Student: The target is a DUF1292 domain-containing protein from Bacillaceae: MSKPLELDGAKVLVFTKNDTTKLLMVFEEEEGSPREVPITALAIAEYDNDDRFYLFLCDKDWEVQADYLFDSVEESMHFAAKEFGIFEKEWSV

The starting binder is an antibody Fv: VH: QVQLQESGPGLVAPSQSLSITCTVSGFSLKFAEVNWVRQPPGKGLEWLGMIDGLDTKGYNSALKSRLSISKDNSKSQVFLKMNSLHTDDTARYYCARLIHRAMAYWGQGTTLTVSS VL: DIVLTQSPASLSASVGETVTITCRASGNIGNLLAWYQQKQGKSPQLLVYSASNLADGVPSRFSGSGSGTQYSLKINSLQPEDFGSYYCQHTLNTPYTFGGGTKLEIK

Here is the predicted structure of the unmutated complex.
Amino acid sequence: MSKPLELDGAKVLVFTKNDTTKLLMVFEEEEGSPREVPITALAIAEYDNDDRFYLFLCDKDWEVQADYLFDSVEESMHFAAKEFGIFEKEWSV
Amino acid sequence: QVQLQESGPGLVAPSQSLSITCTVSGFSLKFAEVNWVRQPPGKGLEWLGMIDGLDTKGYNSALKSRLSISKDNSKSQVFLKMNSLHTDDTARYYCARLIHRAMAYWGQGTTLTVSS
Amino acid sequence: DIVLTQSPASLSASVGETVTITCRASGNIGNLLAWYQQKQGKSPQLLVYSASNLADGVPSRFSGSGSGTQYSLKINSLQPEDFGSYYCQHTLNTPYTFGGGTKLEIK
Repeated sequence: MSKPLELDGAKVLVFTKNDTTKLLMVFEEEEGSPREVPITALAIAEYDNDDRFYLFLCDKDWEVQADYLFDSVEESMHFAAKEFGIFEKEWSV
Repeated sequence: QVQLQESGPGLVAPSQSLSITCTVSGFSLKFAEVNWVRQPPGKGLEWLGMIDGLDTKGYNSALKSRLSISKDNSKSQVFLKMNSLHTDDTARYYCARLIHRAMAYWGQGTTLTVSS
Repeated sequence: DIVLTQSPASLSASVGETVTITCRASGNIGNLLAWYQQKQGKSPQLLVYSASNLADGVPSRFSGSGSGTQYSLKINSLQPEDFGSYYCQHTLNTPYTFGGGTKLEIK
């Protein structure tokens, strides 16, 4: 399993395992065949020349599907715990 | 699939207020950032404002005293409100979903004409 | 506010030519620079994000480059469908300002 060093041009500081057996969020289409865009990993990343932190919601291929912006890594992790049940032990450097 | 569709009044008198609705599908507003952009006839794109999944809002510096953005997650709708309309506010108004820190999906836009 | 200065404002070129459009930022935007194409009468479409990443479905004849305050969009071997307007935008801090645009016309 590859460590993401960079996502969408941001340096990855910490990340979760990308585990397709533990879906964090799923998008569905209403018409025709259902289409899912499962979120299977999180990362916290920082852009150059920015002192804020992005929580990236990623799919199985580490493609960023959504983000949240926080003033600190601690706030980002708190949100991940609250919204996704992702606690401190699940983050790797 | 991701879709955004703007709807608004079309024609409004000067000094009145505008309300445009962006109805979205294929994603949840709880997690997503939506941006508003306008384009006056024959001119370029002008960013108006945004609302993200945490209800954080940002506005165009020159327009912020007249703008308000809100949303209803349960209805999959984002609202743009603008007070004290001028004829210079005549434009096509777009909503767009931000992915990759860029406007990845755009609505078709809705035209607002401000005229007496 | 960060100002994006796009050049040229308009450009005429023939099918098969290679063109370059530039975008200069008034401050370092950390590669948070996107390029959009807008065809006559249509909504803008994302071409490039994070300065150099092609959006899904964008032909490889498009490429973005640059860093800091200077960015470029290059279109190799122009096709008939490439004519239209092009805009850069940053998303470092609100307001997420656009460049003034470049109209690419057929010669």

How does it sit?

Tutor: Every structure and binding outcome here comes from computation rather than experiment. Numbering is sequential along each chain; H: and L: mark the heavy and light chains, and target residues have no prefix.

The heavy chain covers a hydrophobic patch, with H:Phe31 against Met25, Tyr68 and Phe84, and H:Leu54 against Tyr68, Phe70 and Phe79. H:Arg101 forms a salt bridge with Asp67, and H:His100 hydrogen-bonds to Asp8. The light chain meets the loop from Tyr47 to Arg52.

Student: Is binding preserved, improved or reduced with alanine in place of L:Asn31 and arginine in place of L:Asn93?

Tutor: Improved, by prediction, so both mutations carry forward. In CDR-L3, the asparagine only grazes Arg52, whereas arginine lies against it and forms salt bridges with Asp50 and Asp51. Those acids probably outweigh the repulsion from Arg52. Position L:31 makes no steady contact either way, though its share isn't isolated.

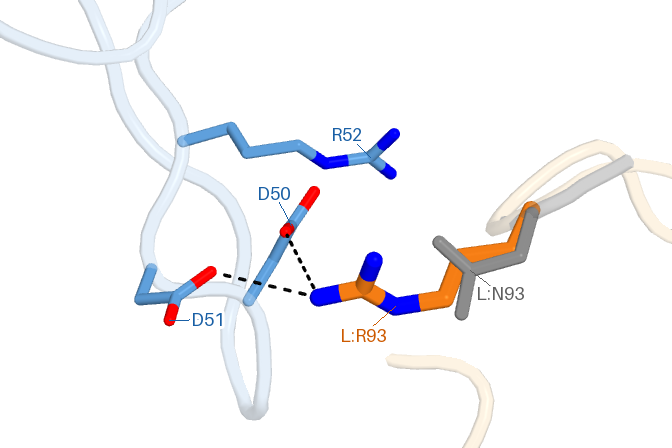
Arginine (orange) in place of L:Asn93 (gray), with target Asp50, Asp51 and Arg52 (blue). In every panel, a dashed line is a polar contact in that particular model; only those that persist from model to model count as bonds in the text.

Student: Do isoleucine in place of H:Arg97, arginine in place of L:Leu32 and lysine in place of L:Arg93 favour binding or disfavour it?

Tutor: They strongly disfavour predicted binding, and no reliable pose emerges. Isoleucine cannot reproduce H:Arg97's salt bridge to Glu36 or its hydrogen bond to the Gln65 backbone, and a charge may suit Tyr47 less than leucine does.

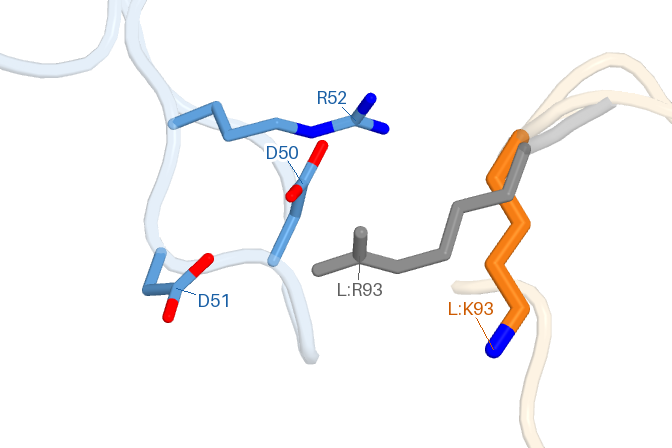
Lysine in place of L:Arg93, overlaid on the earlier pose near Asp50, Asp51 and Arg52.

Student: With proline in place of H:Leu98 and tyrosine in place of L:Leu92, would the complex be more or less stable?

Tutor: Much less stable, as modelled. Tyrosine keeps leucine's contacts with Asp50 and Arg52, and H:98 stays marginal, but H:Arg101 loses its packing against Tyr47. Proline may distort CDR-H3, although tyrosine could also be responsible.

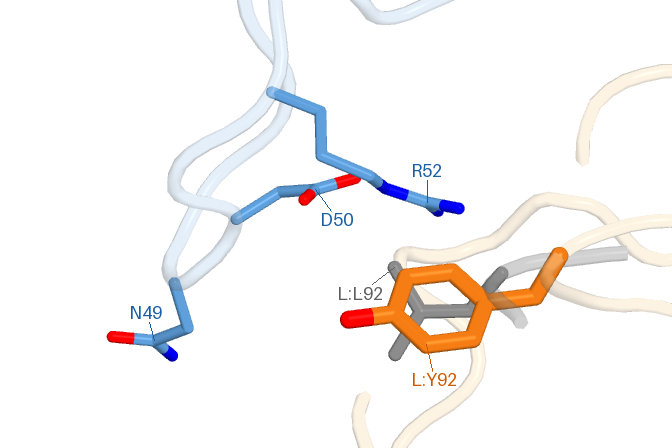
Tyrosine in place of L:Leu92, with Asn49, Asp50 and Arg52.

Student: Do methionine in place of H:His100 and phenylalanine in place of L:Leu32 reduce affinity?

Tutor: Yes, predicted affinity falls sharply, with no dependable placement. Methionine lacks histidine's ability to hydrogen-bond to Asp8, and phenylalanine may crowd Tyr47 where CDR-L1's leucine fits.

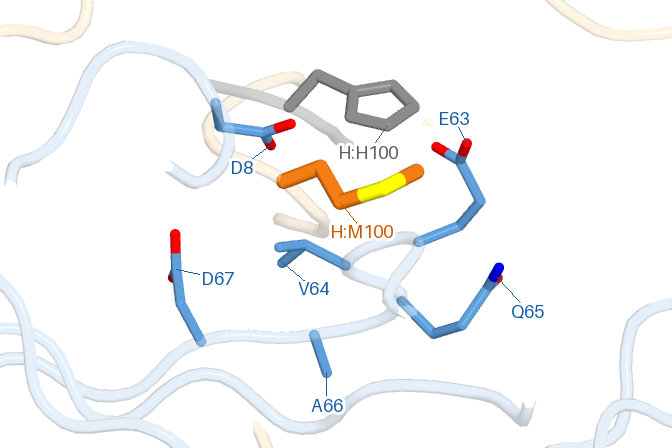
Methionine in place of H:His100, with Asp8 and Glu63 through Asp67.

Student: Do arginine in place of H:Gly53, valine in place of H:Leu54 and tyrosine in place of L:Arg93 make the binder stickier?

Tutor: No, it is expected to be far less sticky, and its pose is uncertain. Tyrosine cannot form L:Arg93's salt bridges. In CDR-H2, arginine adds bulk beside Tyr68, while valine may fall short of the aromatic patch.

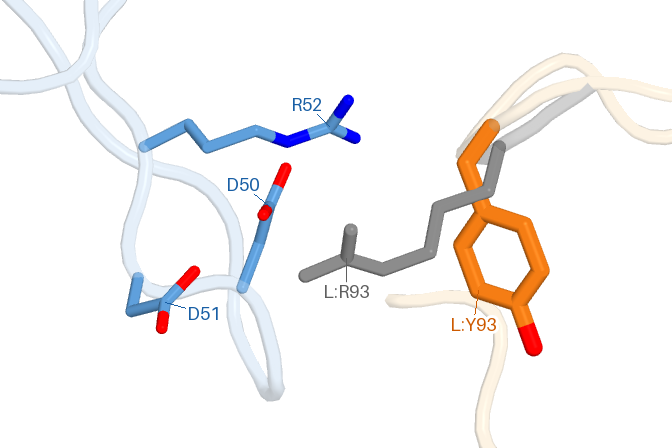
Tyrosine in place of L:Arg93, overlaid on the earlier pose near Asp50, Asp51 and Arg52.

Student: Is binding preserved, improved or reduced with aspartate in place of both H:Ser28 and H:Lys30, and arginine in place of H:Phe31?

Tutor: Greatly reduced, in the prediction, without a convincing pose. In the best design so far, H:Ser28 rests on Phe27, and H:Phe31 on Met25, Phe27 and Tyr68. That greasy surface probably compensates poorly for stripping water from new CDR-H1 charges.

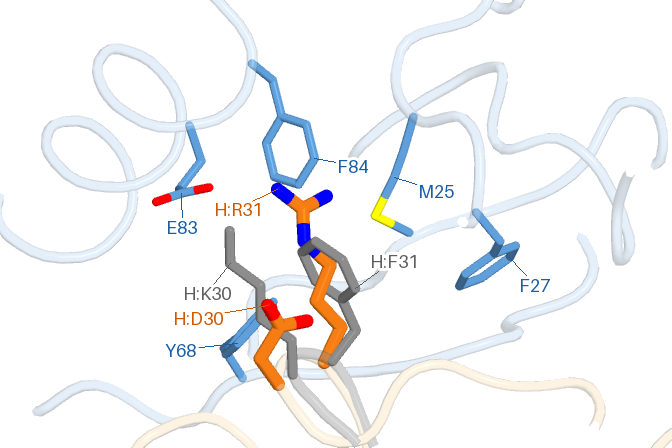
Arginine in place of H:Phe31 and aspartate in place of H:Lys30, overlaid on the earlier pose near Met25, Phe27 and Tyr68.

Student: Do phenylalanine in place of both H:Ala32 and L:Leu92, and valine in place of L:Ile29, favour binding or disfavour it?

Tutor: They favour predicted binding, making this the best design so far. H:Phe32 reaches Phe27 and Ala66, where alanine has no steady contact. L:Phe92 adds Asn49 while keeping Asp50 and the backbone hydrogen bond with Arg52; L:29 stays off the target. The added packing plausibly outweighs losing H:Phe31's contact with Tyr68 and H:Arg97's bond to Gln65. H:Glu33 also no longer sits near the like-charged Asp67.

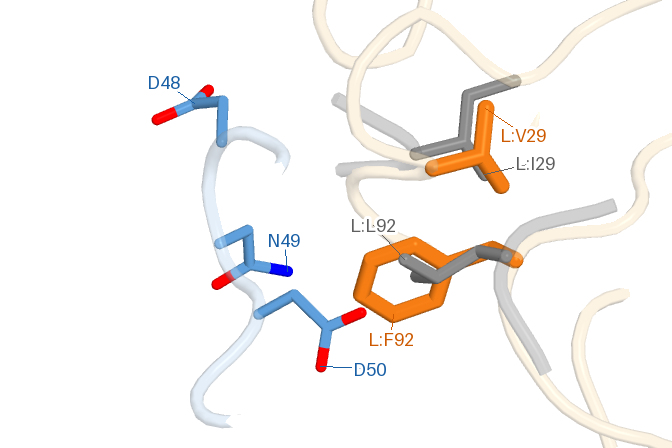
Phenylalanine in place of L:Leu92 and valine in place of L:Ile29, with Asp48, Asn49 and Asp50.

Student: With glutamate in place of L:Tyr49 and serine in place of L:Arg93, would the complex be more or less stable?

Tutor: Far less stable, by computation, with no trustworthy pose. Serine gives up the salt bridges, and the framework glutamate may be repelled by Asp8 and Glu63, which the tyrosine brushes.

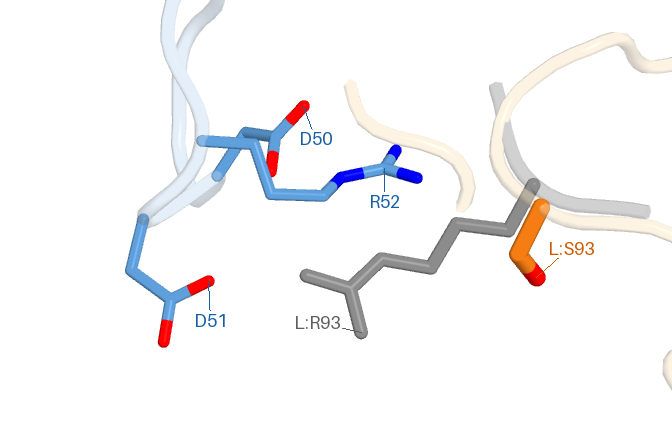
Serine in place of L:Arg93, with Asp50, Asp51 and Arg52.

Student: Do arginine in place of H:Lys30, leucine in place of L:Phe92 and asparagine in place of L:Arg93 reduce affinity?

Tutor: Yes, modelled affinity drops steeply. H:30 keeps its backbone hydrogen bond to Tyr68, so the likelier cause is CDR-L3 losing its Asn49 packing and its salt bridges to Asp50 and Asp51.

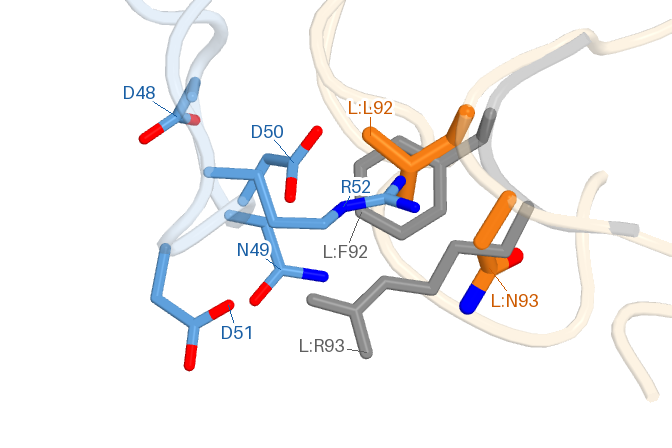
Leucine in place of L:Phe92 and asparagine in place of L:Arg93, with Asp48 through Arg52.

Student: Do lysine in place of both H:Ile99 and L:Asn53, and phenylalanine in place of L:Asn28, make the binder stickier?

Tutor: Yes, it is predicted to be stickier, and all three carry forward. In CDR-L2, L:Lys53 gains a salt bridge to Glu6, where asparagine makes no lasting contact. L:Phe28 trades hydrogen bonds with Asp48 and Asn49 for packing against both, and L:Ala31 now meets Gly9 and Tyr47. H:Lys99 only skims Val64 and Gln65. Added positive charge may suit this acidic target.

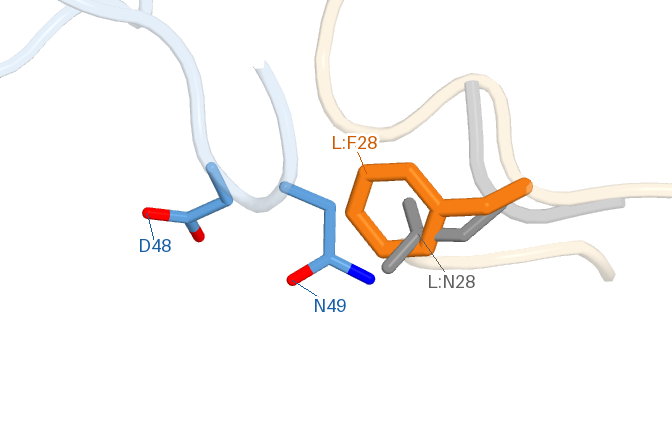
Phenylalanine in place of L:Asn28, with Asp48 and Asn49.

Student: Is binding preserved, improved or reduced with arginine in place of H:Lys30 and asparagine in place of L:Phe28?

Tutor: Roughly preserved, as computed, so the best design so far stands. H:30 again keeps its backbone bond. Asparagine regains its hydrogen bonds while L:Ala31 loses its packing, possibly an even trade.

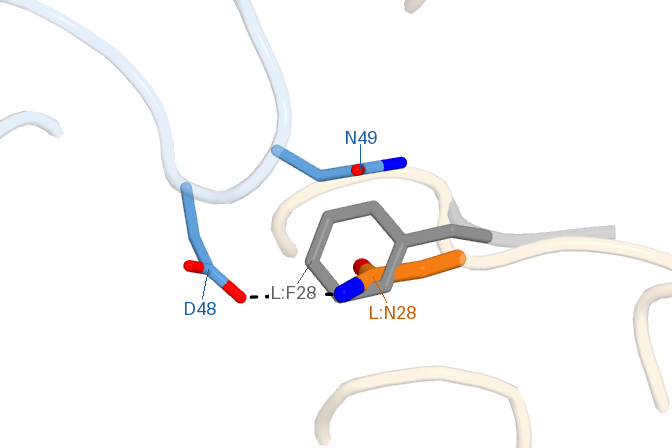
Asparagine in place of L:Phe28, with Asp48 and Asn49.

Student: Do histidine in place of H:Gly26, tryptophan in place of H:Arg101 and leucine in place of L:Phe28 favour binding or disfavour it?

Tutor: They heavily disfavour modelled binding. Tryptophan lies against Tyr54 and Leu69 and hydrogen-bonds to Asp67, but cannot replace the salt bridge, a plausible cost. However, L:28 also loses Asp48, L:Ala31 its packing and H:Lys30 its bond to Tyr68. H:26 remains peripheral.

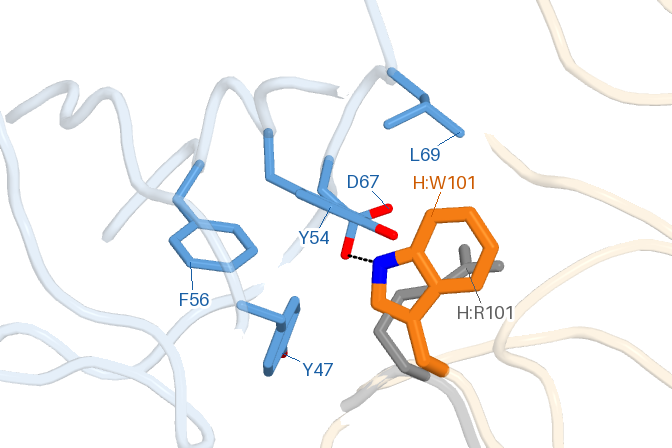
Tryptophan in place of H:Arg101, with Tyr54, Asp67 and Leu69.

Student: With isoleucine in place of H:Leu54 and glutamine in place of H:Lys99, would the complex be more or less stable?

Tutor: About equally stable, by prediction, so neither is kept. Isoleucine covers the same aromatic residues as leucine. Glutamine adds hydrogen bonds to Gln65 and the Val64 backbone, perhaps offset by H:Glu33 approaching Asp67 again.

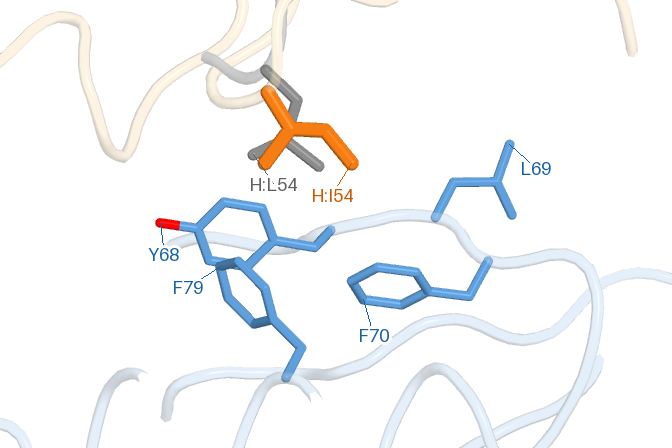
Isoleucine in place of H:Leu54, with Tyr68, Phe70 and Phe79.

Student: Do glycine in place of L:Ala31, phenylalanine in place of L:Leu32 and lysine in place of L:Arg93 reduce affinity?

Tutor: Yes, expected affinity is far lower. Both CDR-L1 mutations alter residues resting on Tyr47, and lysine may not match arginine's reach across Asp50 and Asp51. With the pose unresolved, contacts cannot settle the cause.

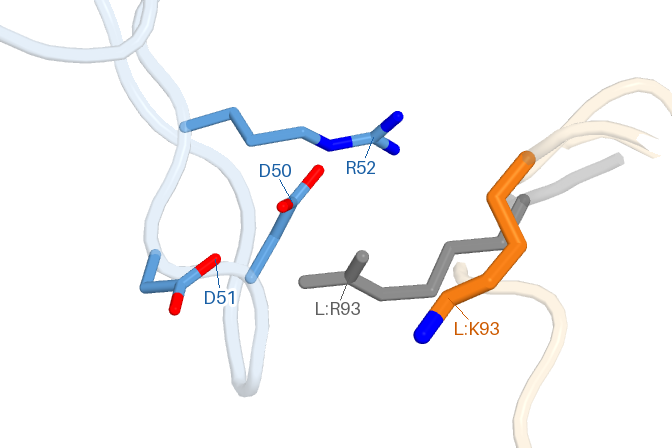
Lysine in place of L:Arg93, with Asp50, Asp51 and Arg52.

Student: Do tryptophan in place of H:Phe31, threonine in place of H:Leu54 and glutamate in place of L:Leu32 make the binder stickier?

Tutor: No, much less sticky in the prediction, with no clear docking position. Tryptophan may be too large beside Met25 and Phe27, while threonine and glutamate put polar groups where leucines meet aromatic rings.

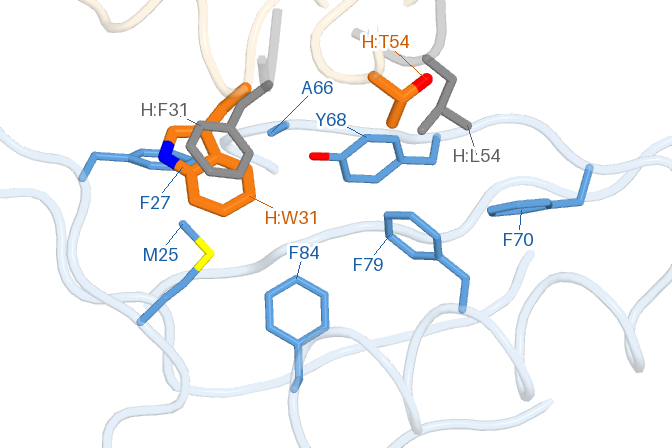
Tryptophan in place of H:Phe31 and threonine in place of H:Leu54, with Met25, Phe27, Tyr68, Phe70 and Phe79.

Student: Which design is best overall?

Tutor: The one carrying H:Phe32, H:Lys99, L:Phe28, L:Val29, L:Ala31, L:Lys53, L:Phe92 and L:Arg93. Its predicted binding is far better than the starting design's, with a confidently modelled interface: VH: QVQLQESGPGLVAPSQSLSITCTVSGFSLKFFEVNWVRQPPGKGLEWLGMIDGLDTKGYNSALKSRLSISKDNSKSQVFLKMNSLHTDDTARYYCARLKHRAMAYWGQGTTLTVSS VL: DIVLTQSPASLSASVGETVTITCRASGFVGALLAWYQQKQGKSPQLLVYSASKLADGVPSRFSGSGSGTQYSLKINSLQPEDFGSYYCQHTFRTPYTFGGGTKLEIK

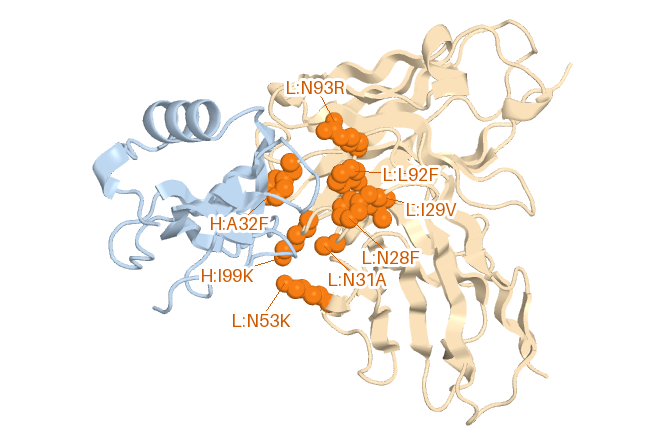
The final complex, with the target pale blue, the binder pale orange and side chains that differ from the start as orange spheres.

Student: What does this target want from a binder?

Tutor: The predictions favour positive side chains facing its acids: L:Arg93 at Asp50 and Asp51, H:Arg101 at Asp67, and L:Lys53 at Glu6. They favour phenylalanines at H:31 and H:32 over Phe27, leucine or isoleucine at H:54, leucine at L:32 against Tyr47, phenylalanine at L:92, and histidine at H:100 bonding to Asp8. Positions H:30, H:99 and L:28 seem more tolerant.

Because the mutations come in groups, these individual preferences are inferences. The predictions argue against giving up those salt bridges, putting charged or polar groups on the hydrophobic patch, adding acid near Asp8, enlarging or charging L:32, and placing proline at H:98.